# Minibinder design review: a bacterial oxidoreductase dimerization domain

The binder covered a largely nonpolar patch of β-strands, bordered by polar loops and the start of a helix, on the dimerization domain of a bacterial pyridine nucleotide-disulfide oxidoreductase.

Target sequence: MCSSDLSAMPAVVFTDPQAATVGLTEAQARIQGIKADSRTLSLENVPRALANFETAGFIKLVVEKESGRLIGAQILAPEAGEMIQTAVLAIRNRMTVQALADQLFPYLTLVEGLKLCAQTFSKDVKQLSCCAG

Starting binder, 65 residues: NPYQVILNVFEDDAEALKEFLRNFAKQQAAKGNGAFAKEFIREVRKAASDNKKYRDALEELLKEI

Modelled complex:
């Protein structure tokens, strides 16, 4: 089951903040011939991180450009190891980033930041240069 | 391989990687683990392989600490 799909296997390094990954980076996607897109959200834009005064870090989501399917995530955050599991399940279930942006997340959690990062794809699809910078 | 995980998180941003590892070294030195931190950074540099940007940034950091 999960051992047969190593592309969805998470990895966590318990530094402070923690570093966590699942799936492909943009560079890895390019090597595999996959057209990828990504968005990076600074923790300065994540309300729980602001409330905790722990804003050093970011959430990066990588998608297959044409389908919008989530294919990777890279997180630097206080609870990155807990947060990455949401991305694992999203990738495993072939969710699009739009579907992730539409999910209900618990208010004022660090993992809510994945929803916020996903929302930056939806808003940017209509206006390519809008909030991505 | 935890060193490759660190590299994948920062991907192409060598300055962000350098700042993260500088802070990591400060945290470890405060606990009396400076030698461990230095070795950890050397291992990240080793995992960077042919990425000259990362290698140069980490070499600079190792000279600072």
């Amino acid at each position: 089951m999960c051992s047969s799909d190593l592309s969805a296997m998470p990895a966590v390094v318990f530094t402070d903040p923690q570093a966590a990954t699942v799936g492909l980076t943009e560079a890895q996607a390019r090597i595999q011939g996959i057209k990828a897109d990504s968005r990076t959200l600074s923790l300065e834009n994540v309300p729980r991180a602001l409330a905790n005064f722990e804003t050093a870090g970011f959430i990066k989501l990588v998608v297959e450009k044409e389908s919008g399917r989530l294919i990777g995530a890279q997180i630097l955050a206080p609870e990155a190891g807990e947060m990455i599991q949401t991305a694992v399940l999203a990738i495993r279930n072939r969710m699009t980033v739009q579907a992730l942006a539409d999910q209900l997340f618990p208010y004022l959690t660090l993992v809510e930041g994945l929803k916020l990062c996903a929302q930056t794809f939806s808003k940017d699809v209509k206006q390519l240069s809008c909030c991505a910078g | 391989n935890p060193y490759q995980v660190i590299l994948n998180v920062f991907e192409d941003d060598a300055e962000a990687l350098k700042e993260f590892l500088r802070n990591f070294a400060k945290q470890q030195a405060a606990k009396g683990n400076g030698a461990f931190a230095k070795e950890f950074i050397r291992e990240v540099r080793k995992a960077a392989s042919d990425n000259k940007k990362y290698r140069d940034a980490l070499e600079e950091l190792l000279k600072e600490i």

The binder's first helix lay across target A11, V13, A19, F58 and L76. The following loop met target T25, E26, A27 and K60, while the second helix reached target T15, D16 and P17. All structures and binding outcomes were computed, not measured in the lab. Each design was made by mutating the best binder so far.

## 1. P2R/N8D

In helix 1, P2 rested on target V13 and N8 on target T25. In the model, P2R/N8D appeared to improve binding, and both mutations were kept. R2 only grazed target V13, while D8 stayed against target T25 and added a hydrogen bond to target Q28. That bond may explain the gain, though neither mutation was tested alone.

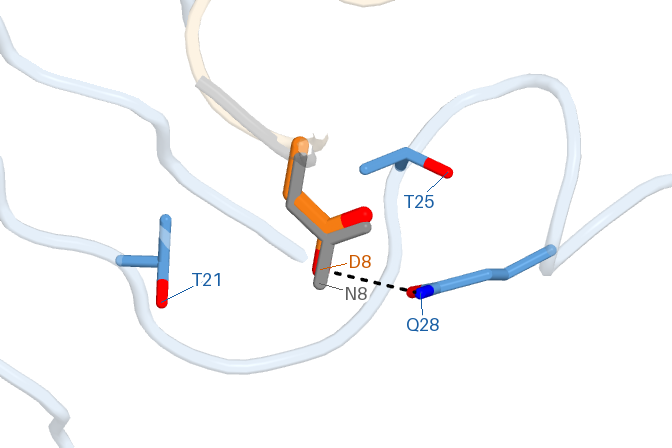
N8D is shown with the old side chain gray, the new one orange, and target T21, T25 and Q28 blue. Only one of the repeated predictions is pictured each time, with dashes for its possible hydrogen bonds; the text counts only contacts that most of the models share.

## 2. Q27R

Q27, in helix 2, hydrogen-bonded to the backbone of target D16. Q27R was predicted to loosen binding and was dropped. Arginine retained the bond and added packing and a salt bridge with the same aspartate, so the contacts did not explain the loss.

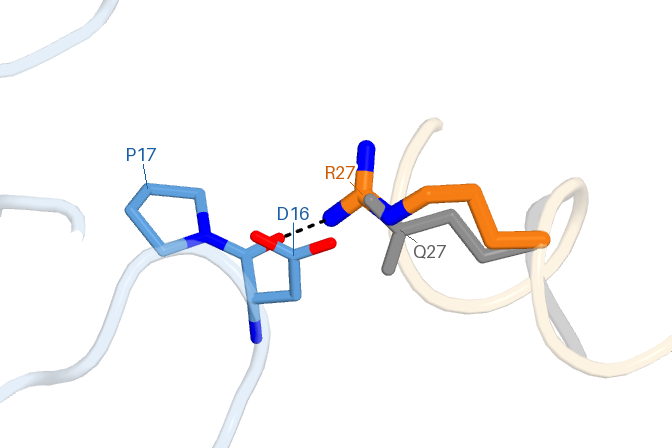
Q27R is shown beside target D16 and P17.

## 3. D12G/K38R

Neither the binder's loop residue D12 nor K38 in helix 3 had a steady target partner. Carrying D12G/K38R, the binder roughly matched the best design so far in predicted binding. The replacements also made no lasting contact and were not kept.

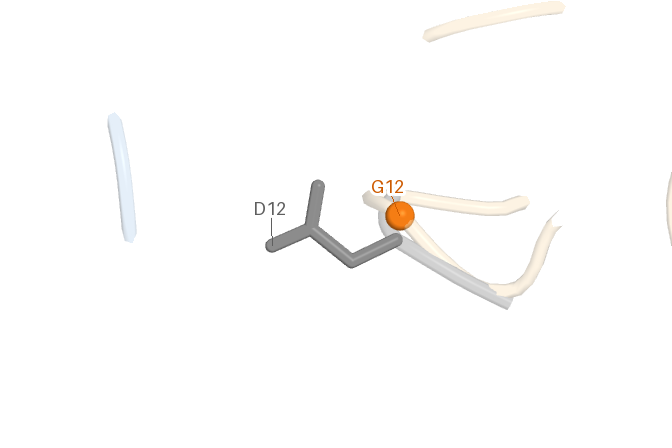
D12G is shown with no target residue close enough to draw.

## 4. I6M

I6, in helix 1, lay against target V13. The prediction for I6M was an impairment, and isoleucine stayed. Methionine still met V13, but other contacts shifted. Binder V5 and F40 gained target A19 and V13, respectively, while binder V9, F10 and E11 lost target A19, F58 and the E26 backbone bond. The longer, unbranched side chain may have reseated the helix.

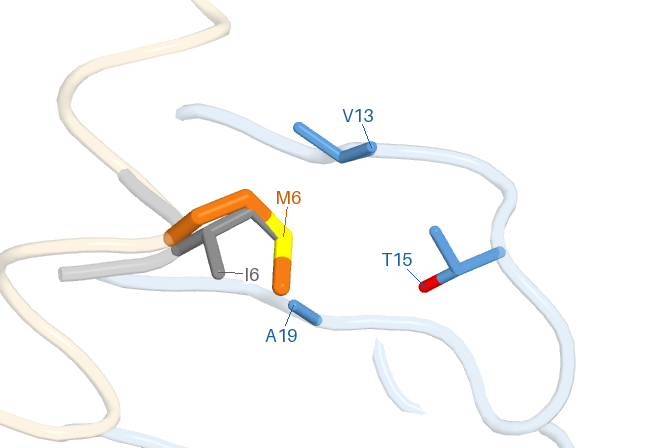
I6M is shown with target V13, T15 and A19.

## 5. F20V

F20, in helix 2, touched target T15, P17 and L76. F20V strongly disfavored modelled binding and was discarded. The binder could no longer be placed reliably, probably because valine was too short to span the target's loop and strand as the ring had.

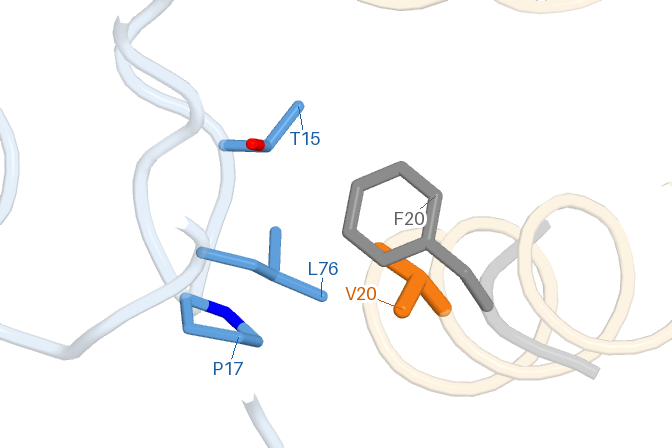
F20V is shown with target T15, P17 and L76.

## 6. E11D

Binder E11, in the loop, touched target T25, hydrogen-bonded to the backbone of target E26 and A27, and formed a salt bridge with target K60, all close to E26's like charge. In the model, E11D appeared to strengthen binding, and it was carried forward.

Aspartate preserved those interactions, adding a hydrogen bond to target T25 and packing with E26. Binder R2 also settled onto target V13, and V9 onto target A20. Carboxylates suit the exposed backbone amides at the start of a helix, and the shorter one may have drawn the binder closer.

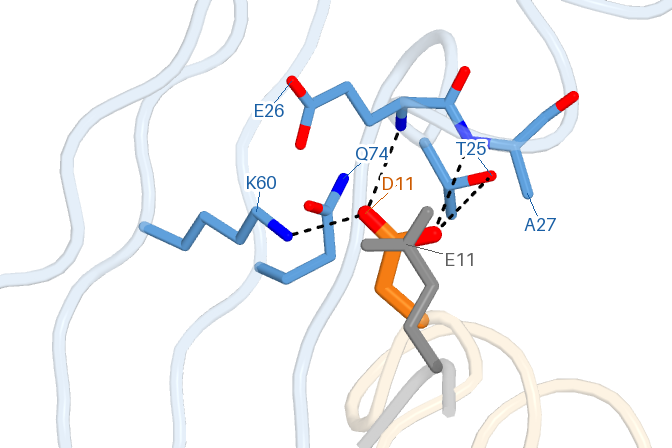
E11D is shown with target T25, E26, A27, K60 and Q74.

## 7. V5T/A16G

V5, in helix 1, contacted target A11 and V13, while A16 in helix 2 had no steady partner. V5T/A16G was predicted to tighten binding and became the best design so far. Threonine, similar in shape to valine, kept both contacts, and G16 made none. The contacts neither explained the gain nor showed which mutation supplied it.

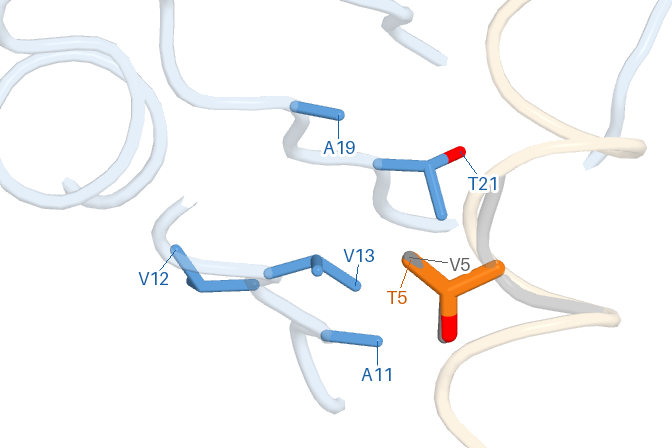
V5T is shown with target A11, V12, V13, A19 and T21.

## 8. R2P/Y54I

Binder R2 leaned on target V13, and Y54 in helix 4 made no lasting contact. With R2P/Y54I, predicted binding was essentially unchanged, and neither mutation was adopted. Proline also met V13, and I54 remained unengaged. Tolerance of this reversal pointed tentatively to N8D as the useful half of design 1.

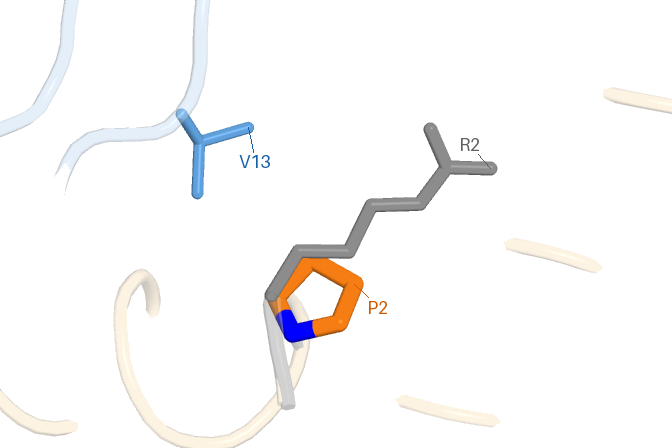
R2P is shown beside target V13.

## 9. F10Y

F10, at the end of helix 1, nestled against target F58 and L76. The computed result for F10Y was a large impairment, so phenylalanine stayed. Tyrosine held F58 but lost L76, and binder V9 lost a contact with target T21. The added hydroxyl was probably too bulky or polar for this greasy spot.

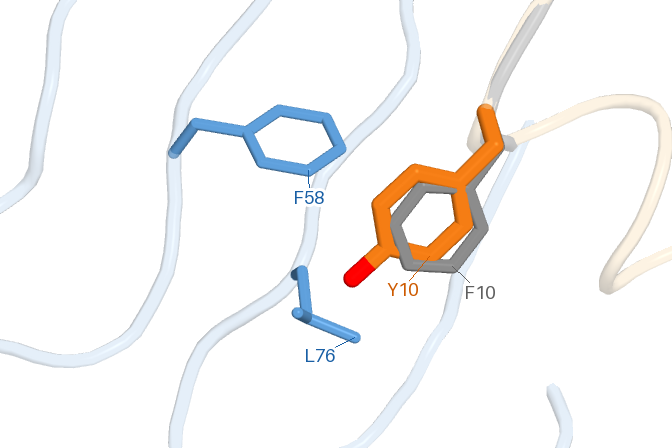
F10Y is shown with target F58 and L76.

## 10. V9I/Q27Y

V9, in helix 1, sat among target A19, A20, T21 and F58, while binder Q27 bonded to the target D16 backbone. V9I/Q27Y heavily disfavored predicted binding and was dropped. I9 traded target T21 for Q74, Y27 merely brushed target D16, and binder F24 lost target T15. Crowding at position 9, the missing hydrogen bond, or both could have been responsible.

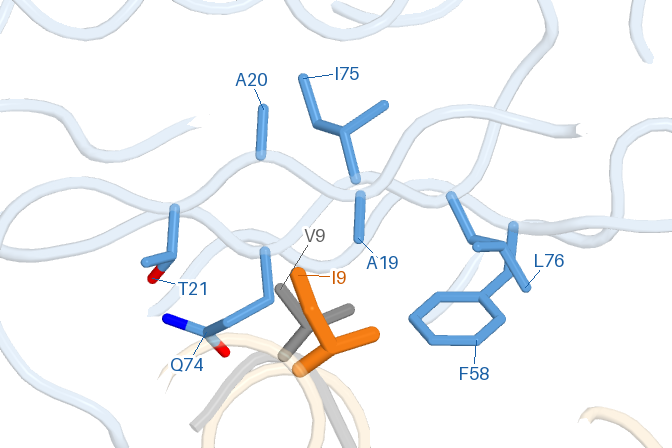
V9I is shown among target residues including A19, A20, T21, F58 and Q74.

## 11. T5D/D11Q

Binder T5 covered target A11 and V13, and binder D11 engaged target T25, E26, A27 and K60. In the model, T5D/D11Q left the binder far worse at binding, and the pair was rejected. No dependable bound arrangement emerged. Placing a charge against nonpolar residues and removing the loop's carboxylate were both plausible causes.

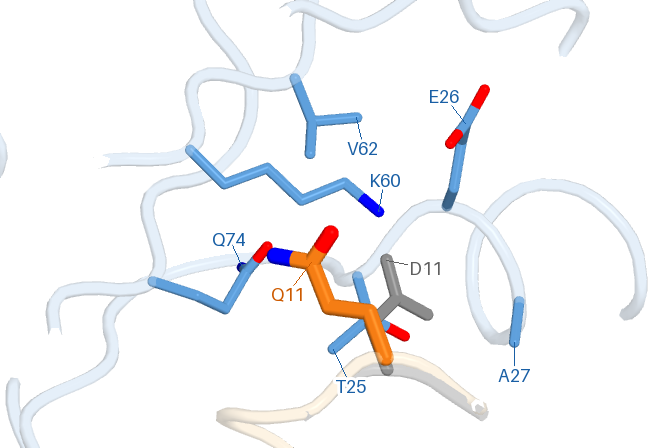
D11Q is laid onto the earlier design's pose, with target T25, E26, A27, K60, V62 and Q74.

## 12. D11N/Q27I

Binder D11 paired with target K60 and the start of the target helix, while binder Q27 held the target D16 backbone. D11N/Q27I was predicted to bind much less tightly and was set aside. N11 touched target T25 and K60 and bonded to target Q74, but lost the salt bridge and the earlier hydrogen bonds. I27 had no steady partner, and binder V9 left target T21. Either disrupted polar site could have accounted for the decline.

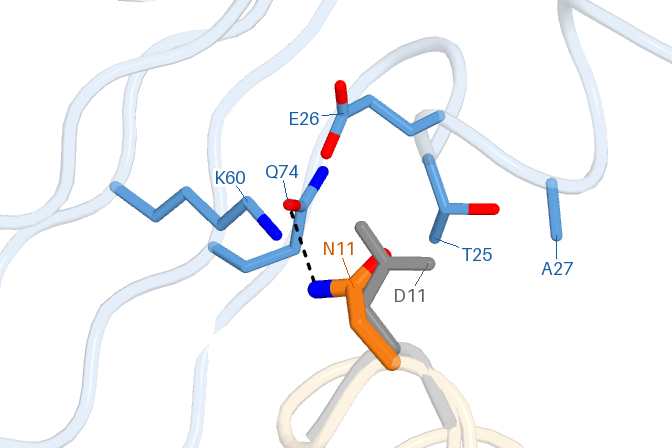
D11N is shown with target T25, E26, A27, K60 and Q74.

## 13. R2E/K52Q

Binder R2 touched target V13, whereas K52 in helix 4 had no regular contact. Carrying R2E/K52Q, the binder was about level with the best design so far in computed binding, and did not replace it. E2 still met V13, and Q52 found no partner, suggesting that charge mattered little at either position.

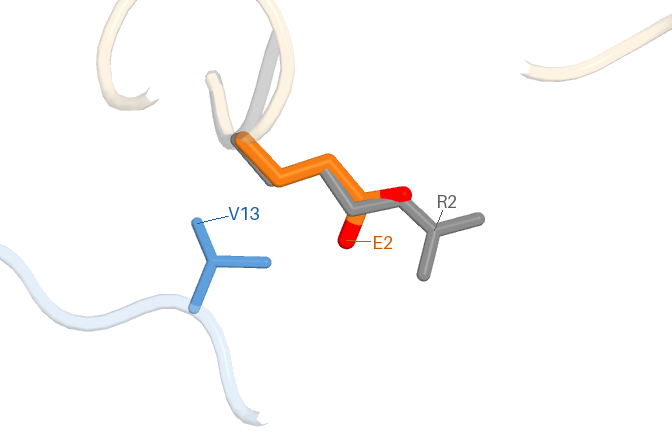
R2E is shown beside target V13.

## 14. D11R/D12E

Binder D11 held its network around target T25 and K60, and binder D12 by now formed a salt bridge with target R30. The prediction for D11R/D12E was a severe impairment, and both aspartates stayed. R11 lost the network and brought positive charge near target K60, E12 lost target R30, and binder V9 lost target A20 and T21. Repulsion probably contributed, though its effect was not isolated.

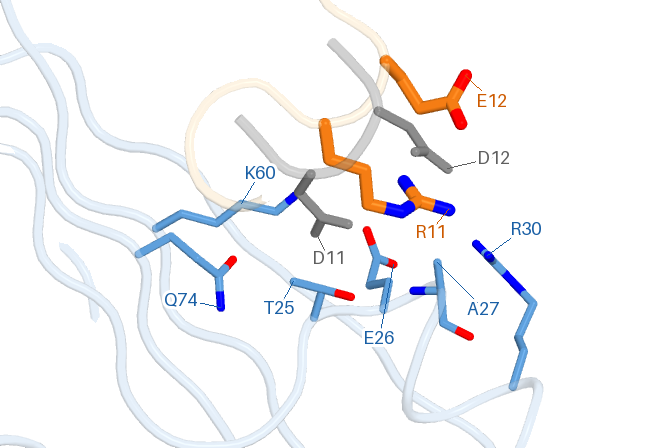
D11R/D12E is shown with target T25, E26, A27, R30, K60 and Q74.

## 15. D12G/E15Q

Binder D12 paired with target R30, while E15 in helix 2 had no steady partner. D12G/E15Q had a roughly neutral influence on modelled binding and was not retained. Neither new residue engaged the target, although binder F20 regained target P17. The R30 salt bridge thus seemed dispensable, making D11R the likelier problem in design 14.

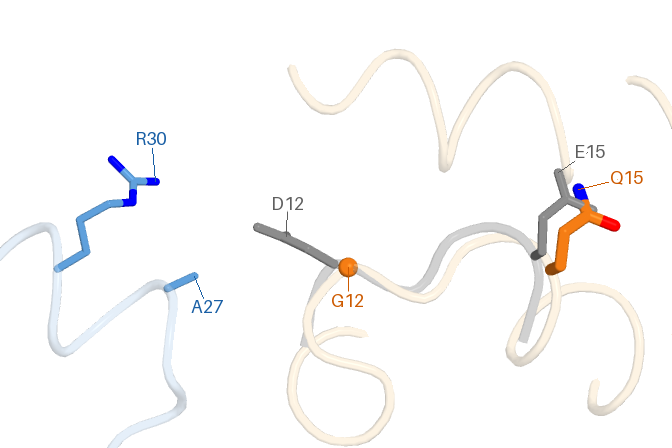
D12G/E15Q is shown with target A27 and R30.

## 16. F40G

F40, in helix 3, only skimmed target T15. In the model, F40G appeared to weaken binding, and it was dropped. Glycine made no contact, and binder F24 also lost target T15. The ring may have supported helix 2 from within the binder, and glycine may also have destabilized helix 3.

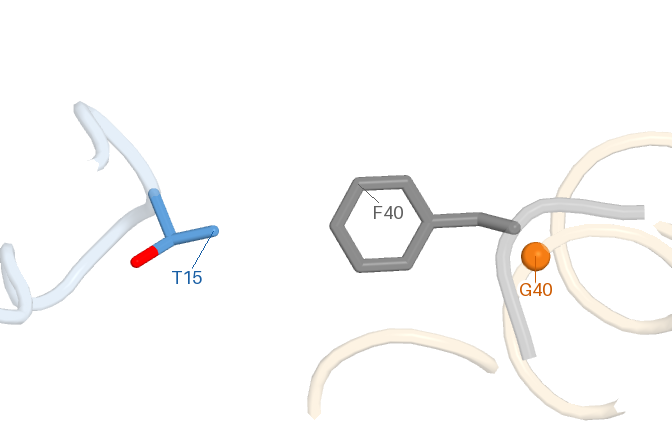
F40G is shown beside target T15.

## 17. G34S/Y54I

G34 in helix 3 and Y54 in helix 4 both lacked steady target contacts. With G34S/Y54I, the binder was expected to bind about as tightly, and the pair was not kept. Neither replacement engaged the target, and binder V9 lost target T21 at no evident cost.

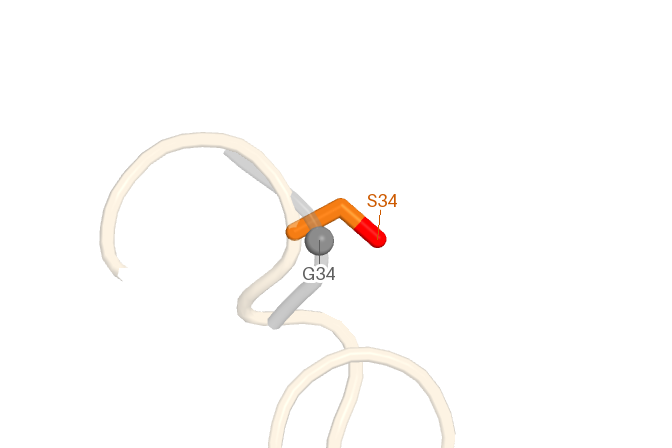
G34S is shown with no target residue in drawing range.

## 18. I6H/D11H

Binder I6 rested on target V13, and binder D11 linked target T25, E26, A27 and K60. Carrying I6H/D11H, the binder fell far below the best design so far in predicted binding, and both mutations were discarded. Its position on the target became uncertain. Histidine probably substituted poorly for the aliphatic side chain, the small carboxylate, or both.

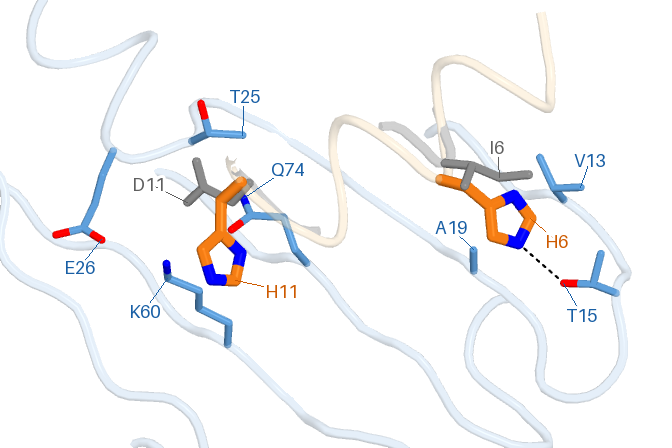
I6H/D11H is shown with target residues including V13, T25, E26 and K60.

## 19. G34S

Binder G34, which had no steady target partner, was here mutated alone. The prediction for G34S was a wash, and glycine stayed. Serine made no lasting contact either, consistent with design 17.

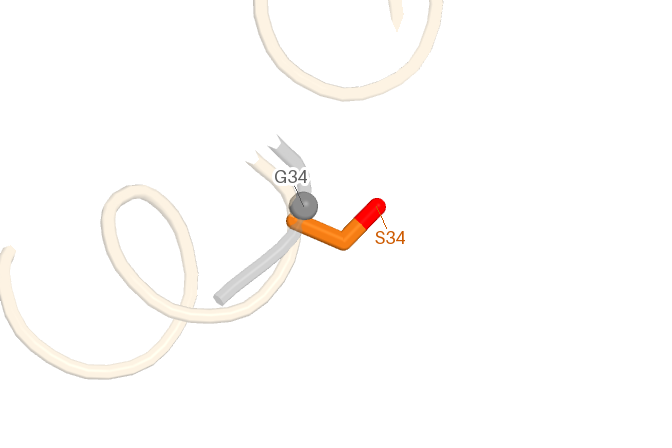
G34S is shown without any target residue near enough to include.

## The best design and what the target favors

The best design came from design 7 and carried P2R/V5T/N8D/E11D/A16G. It was predicted to bind far better than the starting binder, with a confidently modelled interface.

Final sequence: NRYQTILDVFDDDAEGLKEFLRNFAKQQAAKGNGAFAKEFIREVRKAASDNKKYRDALEELLKEI

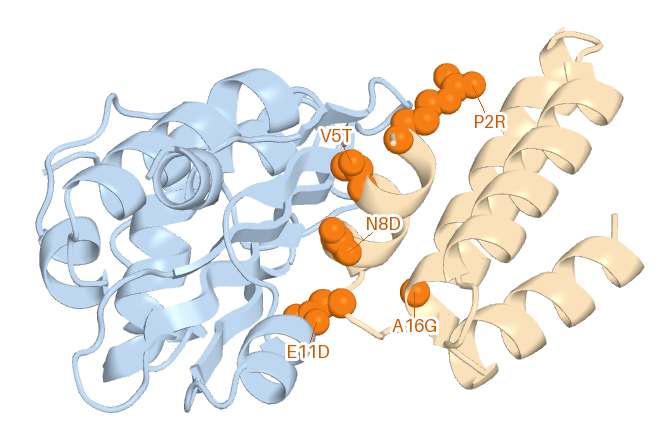
The final complex is shown with the target pale blue, the binder pale orange, and side chains that differ from the start as orange spheres.

The predictions favored a short carboxylate at binder position 11, bonding to target T25 and the E26 and A27 backbone while pairing with K60. Aspartate outperformed glutamate. Every design with glutamine, asparagine, arginine or histidine there fared far worse, although each included a second mutation.

On the target's strands, they favored closely fitted nonpolar side chains: binder I6 on target V13, V9 among A19, A20, T21 and F58, and F10 on F58 and L76. Binder F20 and F24 covered target T15, apparently supported by F40. Methionine at 6, tyrosine at 10, valine at 20 and glycine at 40 each reduced predicted binding alone.

At the rim, the favored binder had a compact T5 on target A11 and V13, D8 bonded to target Q28, and Q27 bonded to the target D16 backbone. Binder positions 2, 34 and 54 tolerated the changes tried, and position 12 accepted glycine. The predictions argued against arginine at 27 despite its extra salt bridge and, less certainly because the mutations were paired, against aspartate at 5, histidine at 6, isoleucine at 9, and tyrosine or isoleucine at 27.